Designing a minibinder against an MpsC domain protein

The starting design was an 86-residue helical minibinder aimed at the Na+-translocating membrane potential-generating system MpsC domain-containing protein from Bacillales.

Target sequence: MTEEAEKQPRSVQSFFANDRTLVVFREGILVTIEKELIRTGFEEHLKITKRHLEKKLLHAAGFEEILKRGVEDIFVDWDFQRDKSYIIFTLKP

Starting binder sequence: MKKYSESDYRRLSKAFAKLEERFLALSGNDEVFRRAFRSLEDYALRYFLENNDDDDEFSDEEVDAIVHALLQMFQILIDVLRLMSQ

Here is the predicted structure of the unmutated complex.
Amino acid sequence: MTEEAEKQPRSVQSFFANDRTLVVFREGILVTIEKELIRTGFEEHLKITKRHLEKKLLHAAGFEEILKRGVEDIFVDWDFQRDKSYIIFTLKP
Amino acid sequence: MKKYSESDYRRLSKAFAKLEERFLALSGNDEVFRRAFRSLEDYALRYFLENNDDDDEFSDEEVDAIVHALLQMFQILIDVLRLMSQ
Repeated sequence: MTEEAEKQPRSVQSFFANDRTLVVFREGILVTIEKELIRTGFEEHLKITKRHLEKKLLHAAGFEEILKRGVEDIFVDWDFQRDKSYIIFTLKP
Repeated sequence: MKKYSESDYRRLSKAFAKLEERFLALSGNDEVFRRAFRSLEDYALRYFLENNDDDDEFSDEEVDAIVHALLQMFQILIDVLRLMSQ
């Protein structure tokens, strides 16, 4: 595992926006190769790939057990220019 | 086709085990967290191995990208666990 991978993300913050919504905010999420892909014009491909992969991993991680609630949906989005991301968990009633 | 080498399996599994060991220590060996790690690792191994359409082994860059994705998931797990503990 590279040093770069071990340093990231720079920060993670989680909070409930309401009784059905868990927000996870991330900063410092891009490694060097990803920054290069964005710089060289592959930003859209990277976003599609990361969204697909991370959504699958988040579902597989079993957050329902930690939250003690069902998870109805997970949405992931990025602001690559600011090296930021947020995740929205929509919880079951 | 969805074929993968034994070498790729060993490389990914070893890297994931190191990450798991590190993050389990940080979590205080919480059993709920252990199960989440196990589930995530199992899925990640299957996902990456099955989505490698190339007959060649994973490059070092590909392994690093996979490990990075898993690291970010583990950090989210830790932060949410801390939130739930408050």

The binder met the target with its second and third helices. On helix 2, V32, L40, Y43, Y47 and F48 lay along the target's helical surface from L53 to I66, while R35 formed a salt bridge with target E65. On helix 3, M73, I76, L77, V80, L83 and M84 covered a largely hydrophobic patch including target F16, V24, L57, L58 and F63. Binder H68, Q72 and D79 added hydrogen bonds at target I29, R26 and S14, respectively.

All structures and binding effects described here were computed, not measured.

1. Where L77E was made, the binder's predicted affinity fell sharply. The leucine, on helix 3, had rested against target A61 and F63, and with glutamate the complex could not be placed with confidence. Burying a charge among nonpolar side chains was the likely cost. The starting design was kept.

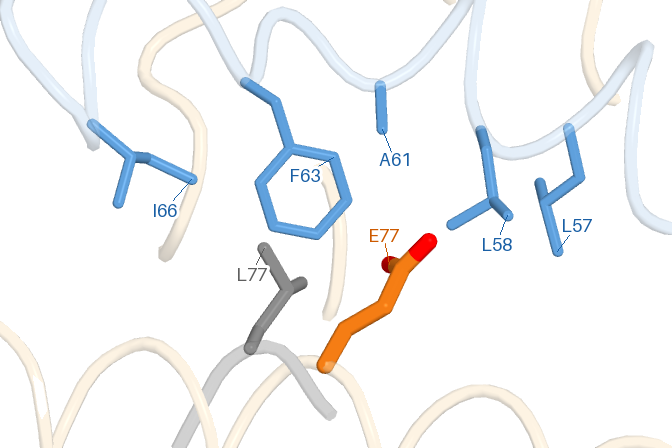
L77E near target L57, A61, F63 and I66, with the old side chain gray, the new one orange and target residues blue. Here and below, any dashes link polar atoms that lie close in one sampled model; the text goes by what most predictions agree on, which may be fewer bonds.

2. Benchmarked against the starting design, the V32E and Y47A variant ranked lower for predicted binding. V32 had leaned on target E65 and I66, whereas glutamate only grazed target E65 and K68, and the nearby salt bridge from binder R35 disappeared. Alanine at 47 no longer reached target L53. Either loss of packing could have mattered, and neither mutation was kept.

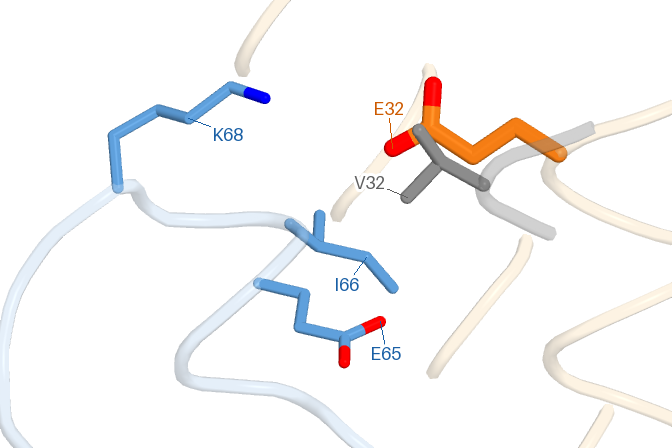
V32E with target E65, I66 and K68.

3. The Y43F and L71D variant seemed, in the prediction, to bind more strongly than the starting design. Phenylalanine kept the tyrosine's contacts with target K56, L57 and A60, without the hydroxyl. Aspartate gave up the leucine's contacts with target A5, E6 and Q8, and other contacts with the target's N-terminal stretch also vanished, suggesting they were dispensable. The contacts did not explain the gain or assign it to either mutation. Both were carried forward.

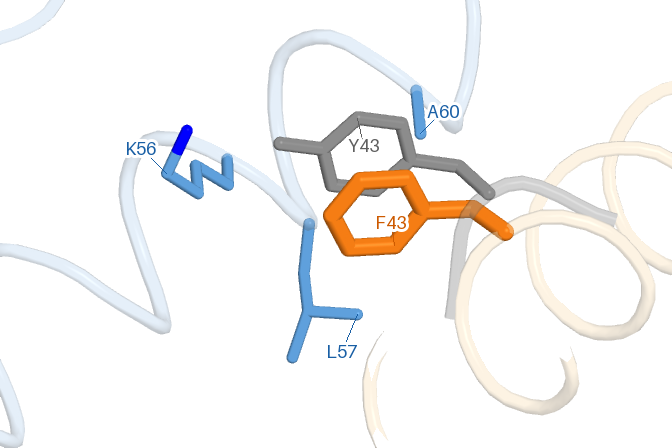
Y43F with target K56, L57 and A60.

4. A69E with L70A was flagged as a possible no-op for predicted affinity. Both original helix 3 residues had only brushed target L57, and A70 made no lasting contact. E69 gained a salt bridge with target K50 and lay against target L53 and E54, but its charge came close to the acidic target residues E34 and E54. Attraction and repulsion may have cancelled. The pair was set aside.

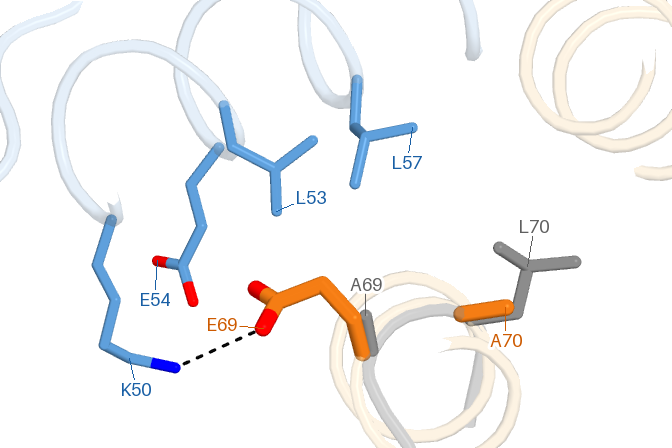
A69E and L70A with target K50, L53, E54 and L57.

5. With D79Y, predicted affinity slipped. The aspartate had hydrogen-bonded to both the side chain and backbone of S14, on a target strand. Tyrosine still touched target V12 but bonded to S14 only through backbone. A short, polar side chain apparently suited this site better than a ring, and D79 stayed.

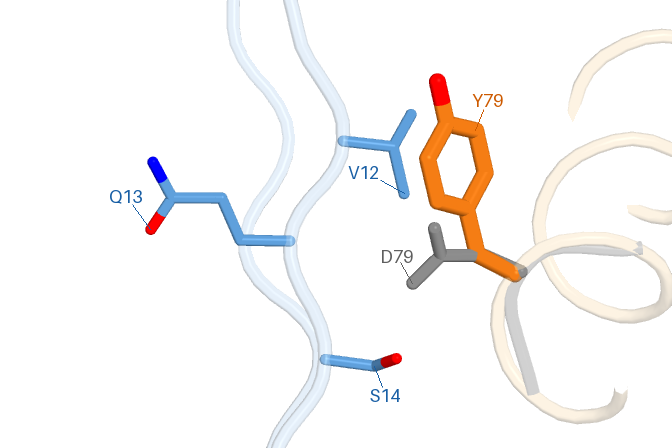
D79Y with target V12, Q13 and S14.

6. Against the best design so far, the M73N variant ranked far lower for predicted binding. Methionine had stretched across E54, L57 and L58 on a target helix. Asparagine offered a hydrogen bond to target E54 but left the leucines, probably a poor exchange for hydrophobic burial. M73 was retained.

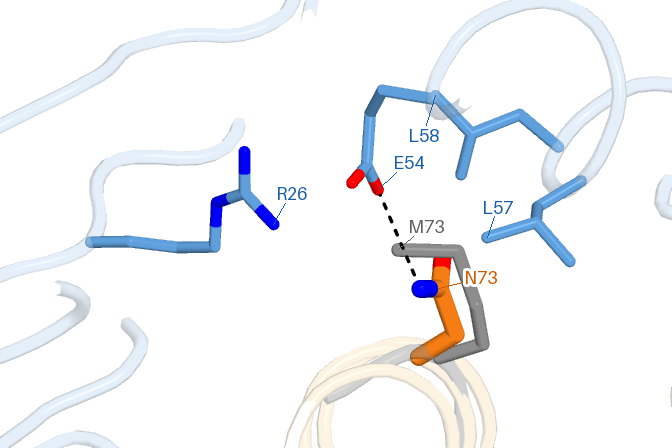
M73N with target R26, E54, L57 and L58.

7. The F43L and M73W variant was predicted to bind much less strongly than the best design so far. Leucine kept the same partners at 43, and tryptophan kept the methionine's while also reaching target F89. Nearby, however, binder I76 lost target R26, binder L77 lost target A61, and the hydrogen bond from binder H68 moved from target I29 to G28. The bulky ring may have displaced helix 3, although F43L could have contributed. Neither was kept.

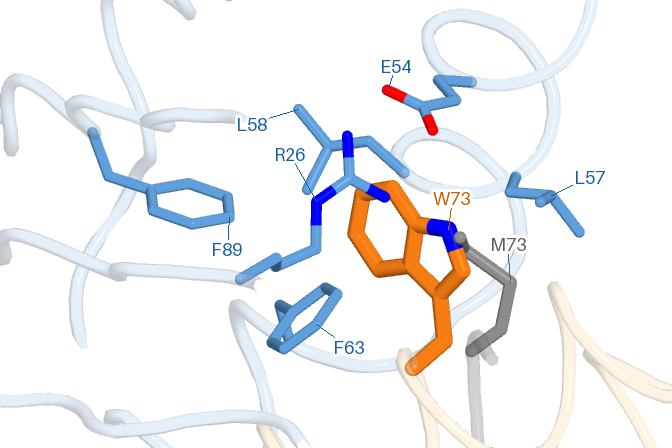
M73W with target E54, L57, L58, F63 and F89.

8. V32K with M84K drew a flag for a possible loss of predicted affinity. K32 gave up the valine's packing and sat near the like charge of target K68. At the end of helix 3, K84 still touched target L67 but lost the methionine's contact with target F16. Both swaps put charge where a nonpolar side chain had fitted, so either may have hurt. Both were dropped.

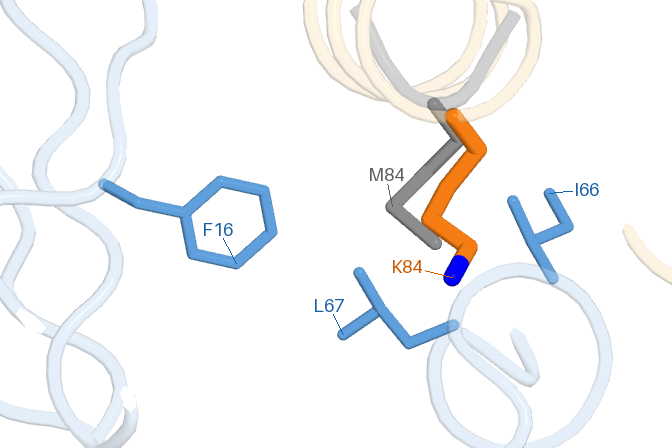
M84K with target F16, I66 and L67.

9. Where V32R and L40Q were made together, predicted affinity declined. Arginine found no stable partner, even with target E65 nearby. Glutamine preserved the leucine's contacts with target L57 and A61 and added a hydrogen bond to the L57 backbone. Every charged replacement of V32 had now appeared in a lower-ranked variant, though always beside another mutation. This pair was also discarded.

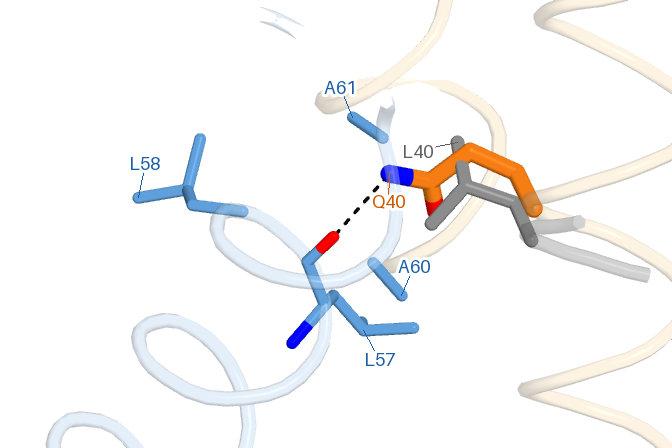
L40Q with target L57, L58, A60 and A61.

10. The F43Y and Q72T variant ranked below the best design so far for predicted binding. The restored tyrosine touched the same target residues as phenylalanine. The shorter threonine lay against target R26 but lost the glutamine's hydrogen bond to it and its contact with target I29. The returning hydroxyl, the shorter reach at 72, or both could have been responsible. F43 and Q72 remained.

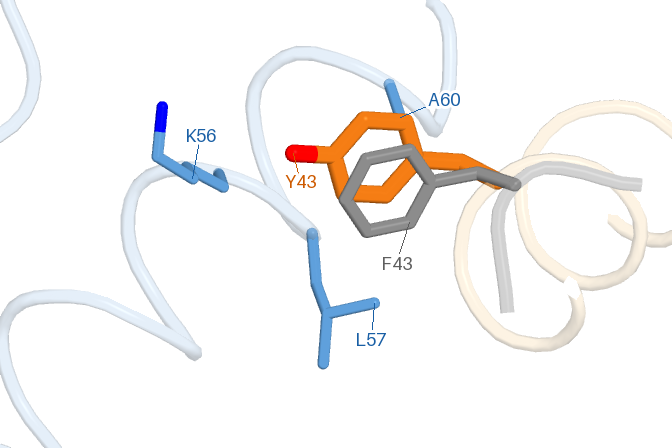
F43Y with target K56, L57 and A60.

11. The Q72M and Q75W variant seemed to bind about as strongly in the prediction as the best design so far. Methionine kept contact with target I29 but lost the hydrogen bond to target R26. At 75, tryptophan traded the glutamine's contact with target R10 for Q8 and P9. Either the R26 bond mattered little or new packing offset its loss. The mutations were not adopted.

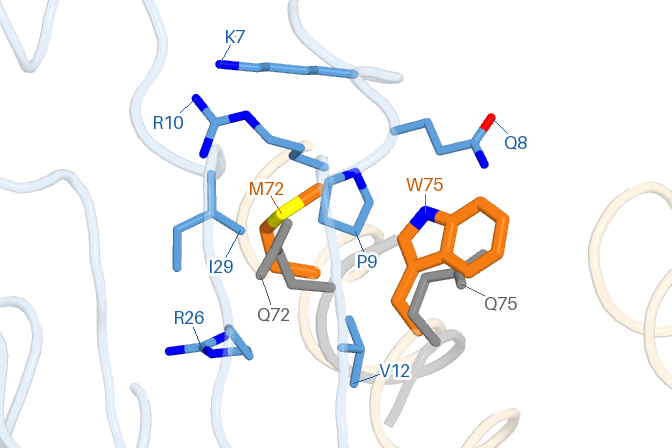
Q72M and Q75W with target Q8, P9, R10, R26 and I29.

12. L40W was flagged for a large predicted loss of affinity. Tryptophan hydrogen-bonded to the backbone of target L57, but its packing shifted from target L57 and A61 to A60 and A61. Meanwhile binder L77 moved off target A61 and onto I66. The ring was probably too large for this space between the helices, and it was not kept.

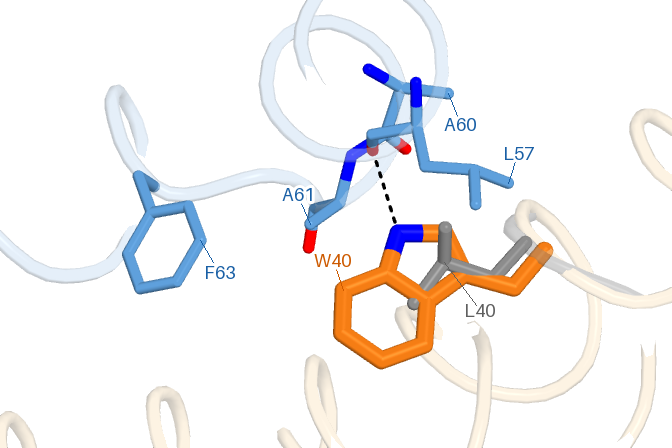
L40W with target L57, A60, A61 and F63.

13. With Q75E and L77E together, predicted affinity dropped steeply. E75 formed a salt bridge with target R10, but E77 sat against nonpolar target A61, F63 and I66, and binder S39 lost its hydrogen bond to the target A60 backbone. Since L77E alone had been very damaging in variant 1, the buried charge was the likelier cause. Neither mutation was retained.

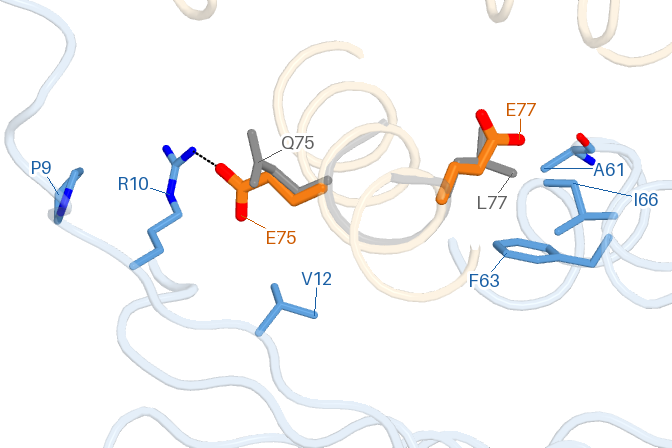
Q75E and L77E with target R10, A61, F63 and I66.

14. Benchmarked against the best design so far, the L40V variant ranked higher for predicted binding. Valine kept contact with target A61 and let go of L57, while binder M73 lost target E54. These losses did not explain the gain. Taken with the glutamine and tryptophan results, it suggested that a compact, nonpolar side chain let the helices settle together more easily. L40V was carried forward.

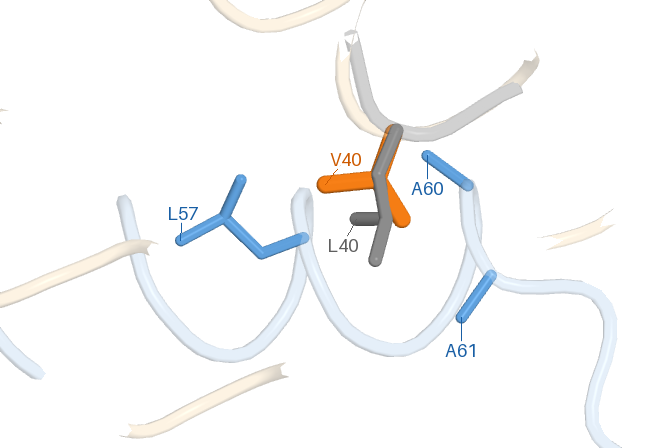
L40V with target L57, A60 and A61.

15. The S39Y and F48L variant was predicted to bind far more weakly than the best design so far. Tyrosine lost the serine's hydrogen bond to the target A60 backbone, and leucine scarcely reached target L53, where phenylalanine had rested. Binder Y47 gained a hydrogen bond to target H52, but on helix 3, binder I76 and D79 lost target R26 and V12, respectively. The binder may have shifted, through either mutation. Both were dropped.

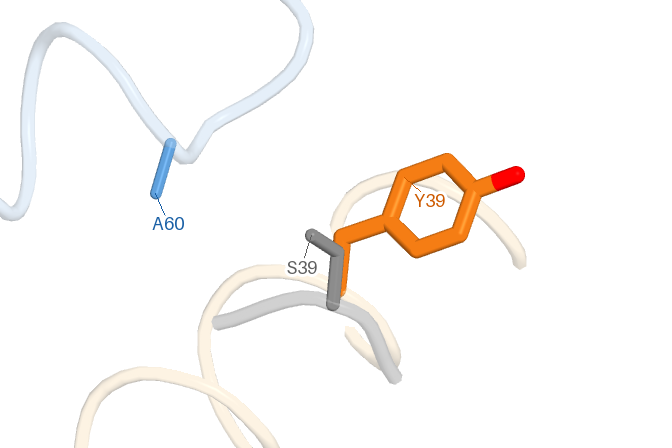
S39Y with target A60.

16. A69T with M84L earned a flag for a possible gain in predicted affinity. Threonine lightly touched target L53 and L57, where alanine had made no lasting contact. Leucine kept target F16 and L67 and added I66. Binder F33 also gained target I66 as binder V32 lost it. Better hydrophobic filling was a plausible reason, though neither mutation was tested alone. Both were carried forward.

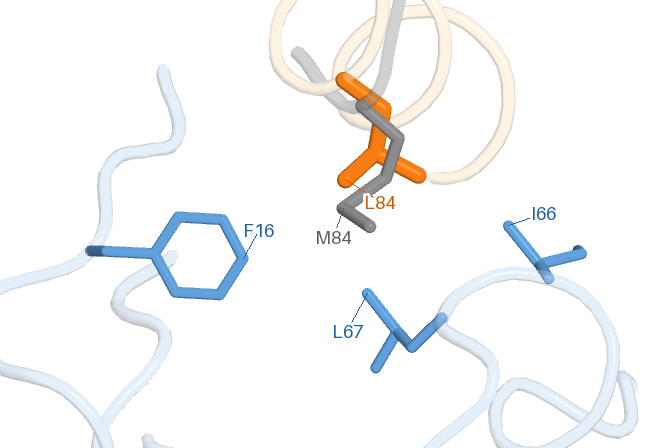
M84L with target F16, I66 and L67.

17. Where F33Y and A36V were made, predicted affinity fell sharply. On helix 2, tyrosine lost the phenylalanine's contact with target I66, while valine pressed against target A61 and I66, which alanine had only skimmed. Crowding at 36 or a poorly accommodated hydroxyl at 33 could have been the cause. Neither was kept.

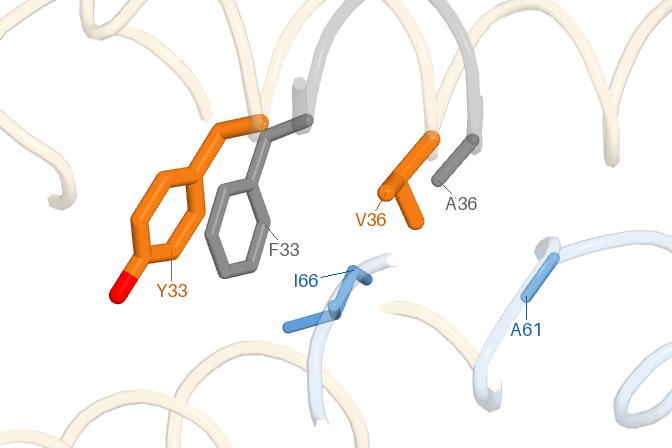
F33Y and A36V with target A61 and I66.

The best design overall was variant 16, carrying L40V, Y43F, A69T, L71D and M84L. It ranked far above the start for predicted binding, and its interface was modelled with confidence.

Final binder sequence: MKKYSESDYRRLSKAFAKLEERFLALSGNDEVFRRAFRSVEDFALRYFLENNDDDDEFSDEEVDAIVHTLDQMFQILIDVLRLLSQ

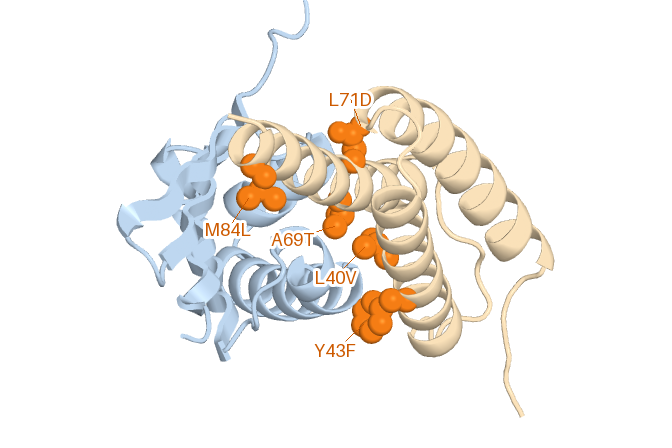
The final complex, with the target pale blue, the binder pale orange and side chains that differ from the start shown as orange spheres.

For this target, the predictions favored closely fitted nonpolar side chains over target L57, L58, A61, F63 and I66. The clearest evidence came from single mutations in the binder, which favored methionine at 73, leucine at 77 and a compact valine at 40, along with aspartate at 79 to hydrogen-bond with target S14. Paired mutations gave less certain support to binder V32, F33, F43, F48 and L84 for packing, a small A36, and S39 for bonding to the target A60 backbone. Binder I76, V80 and L83 completed the hydrophobic face but were never varied.

The predictions disfavored charge at binder position 77, a short polar residue at 73, and large rings at 40 or 79. More tentatively, they argued against charge at 32 or 84 and added bulk at 36, 39 or 73. New hydrogen bonds and salt bridges did not make up for disturbed hydrophobic packing.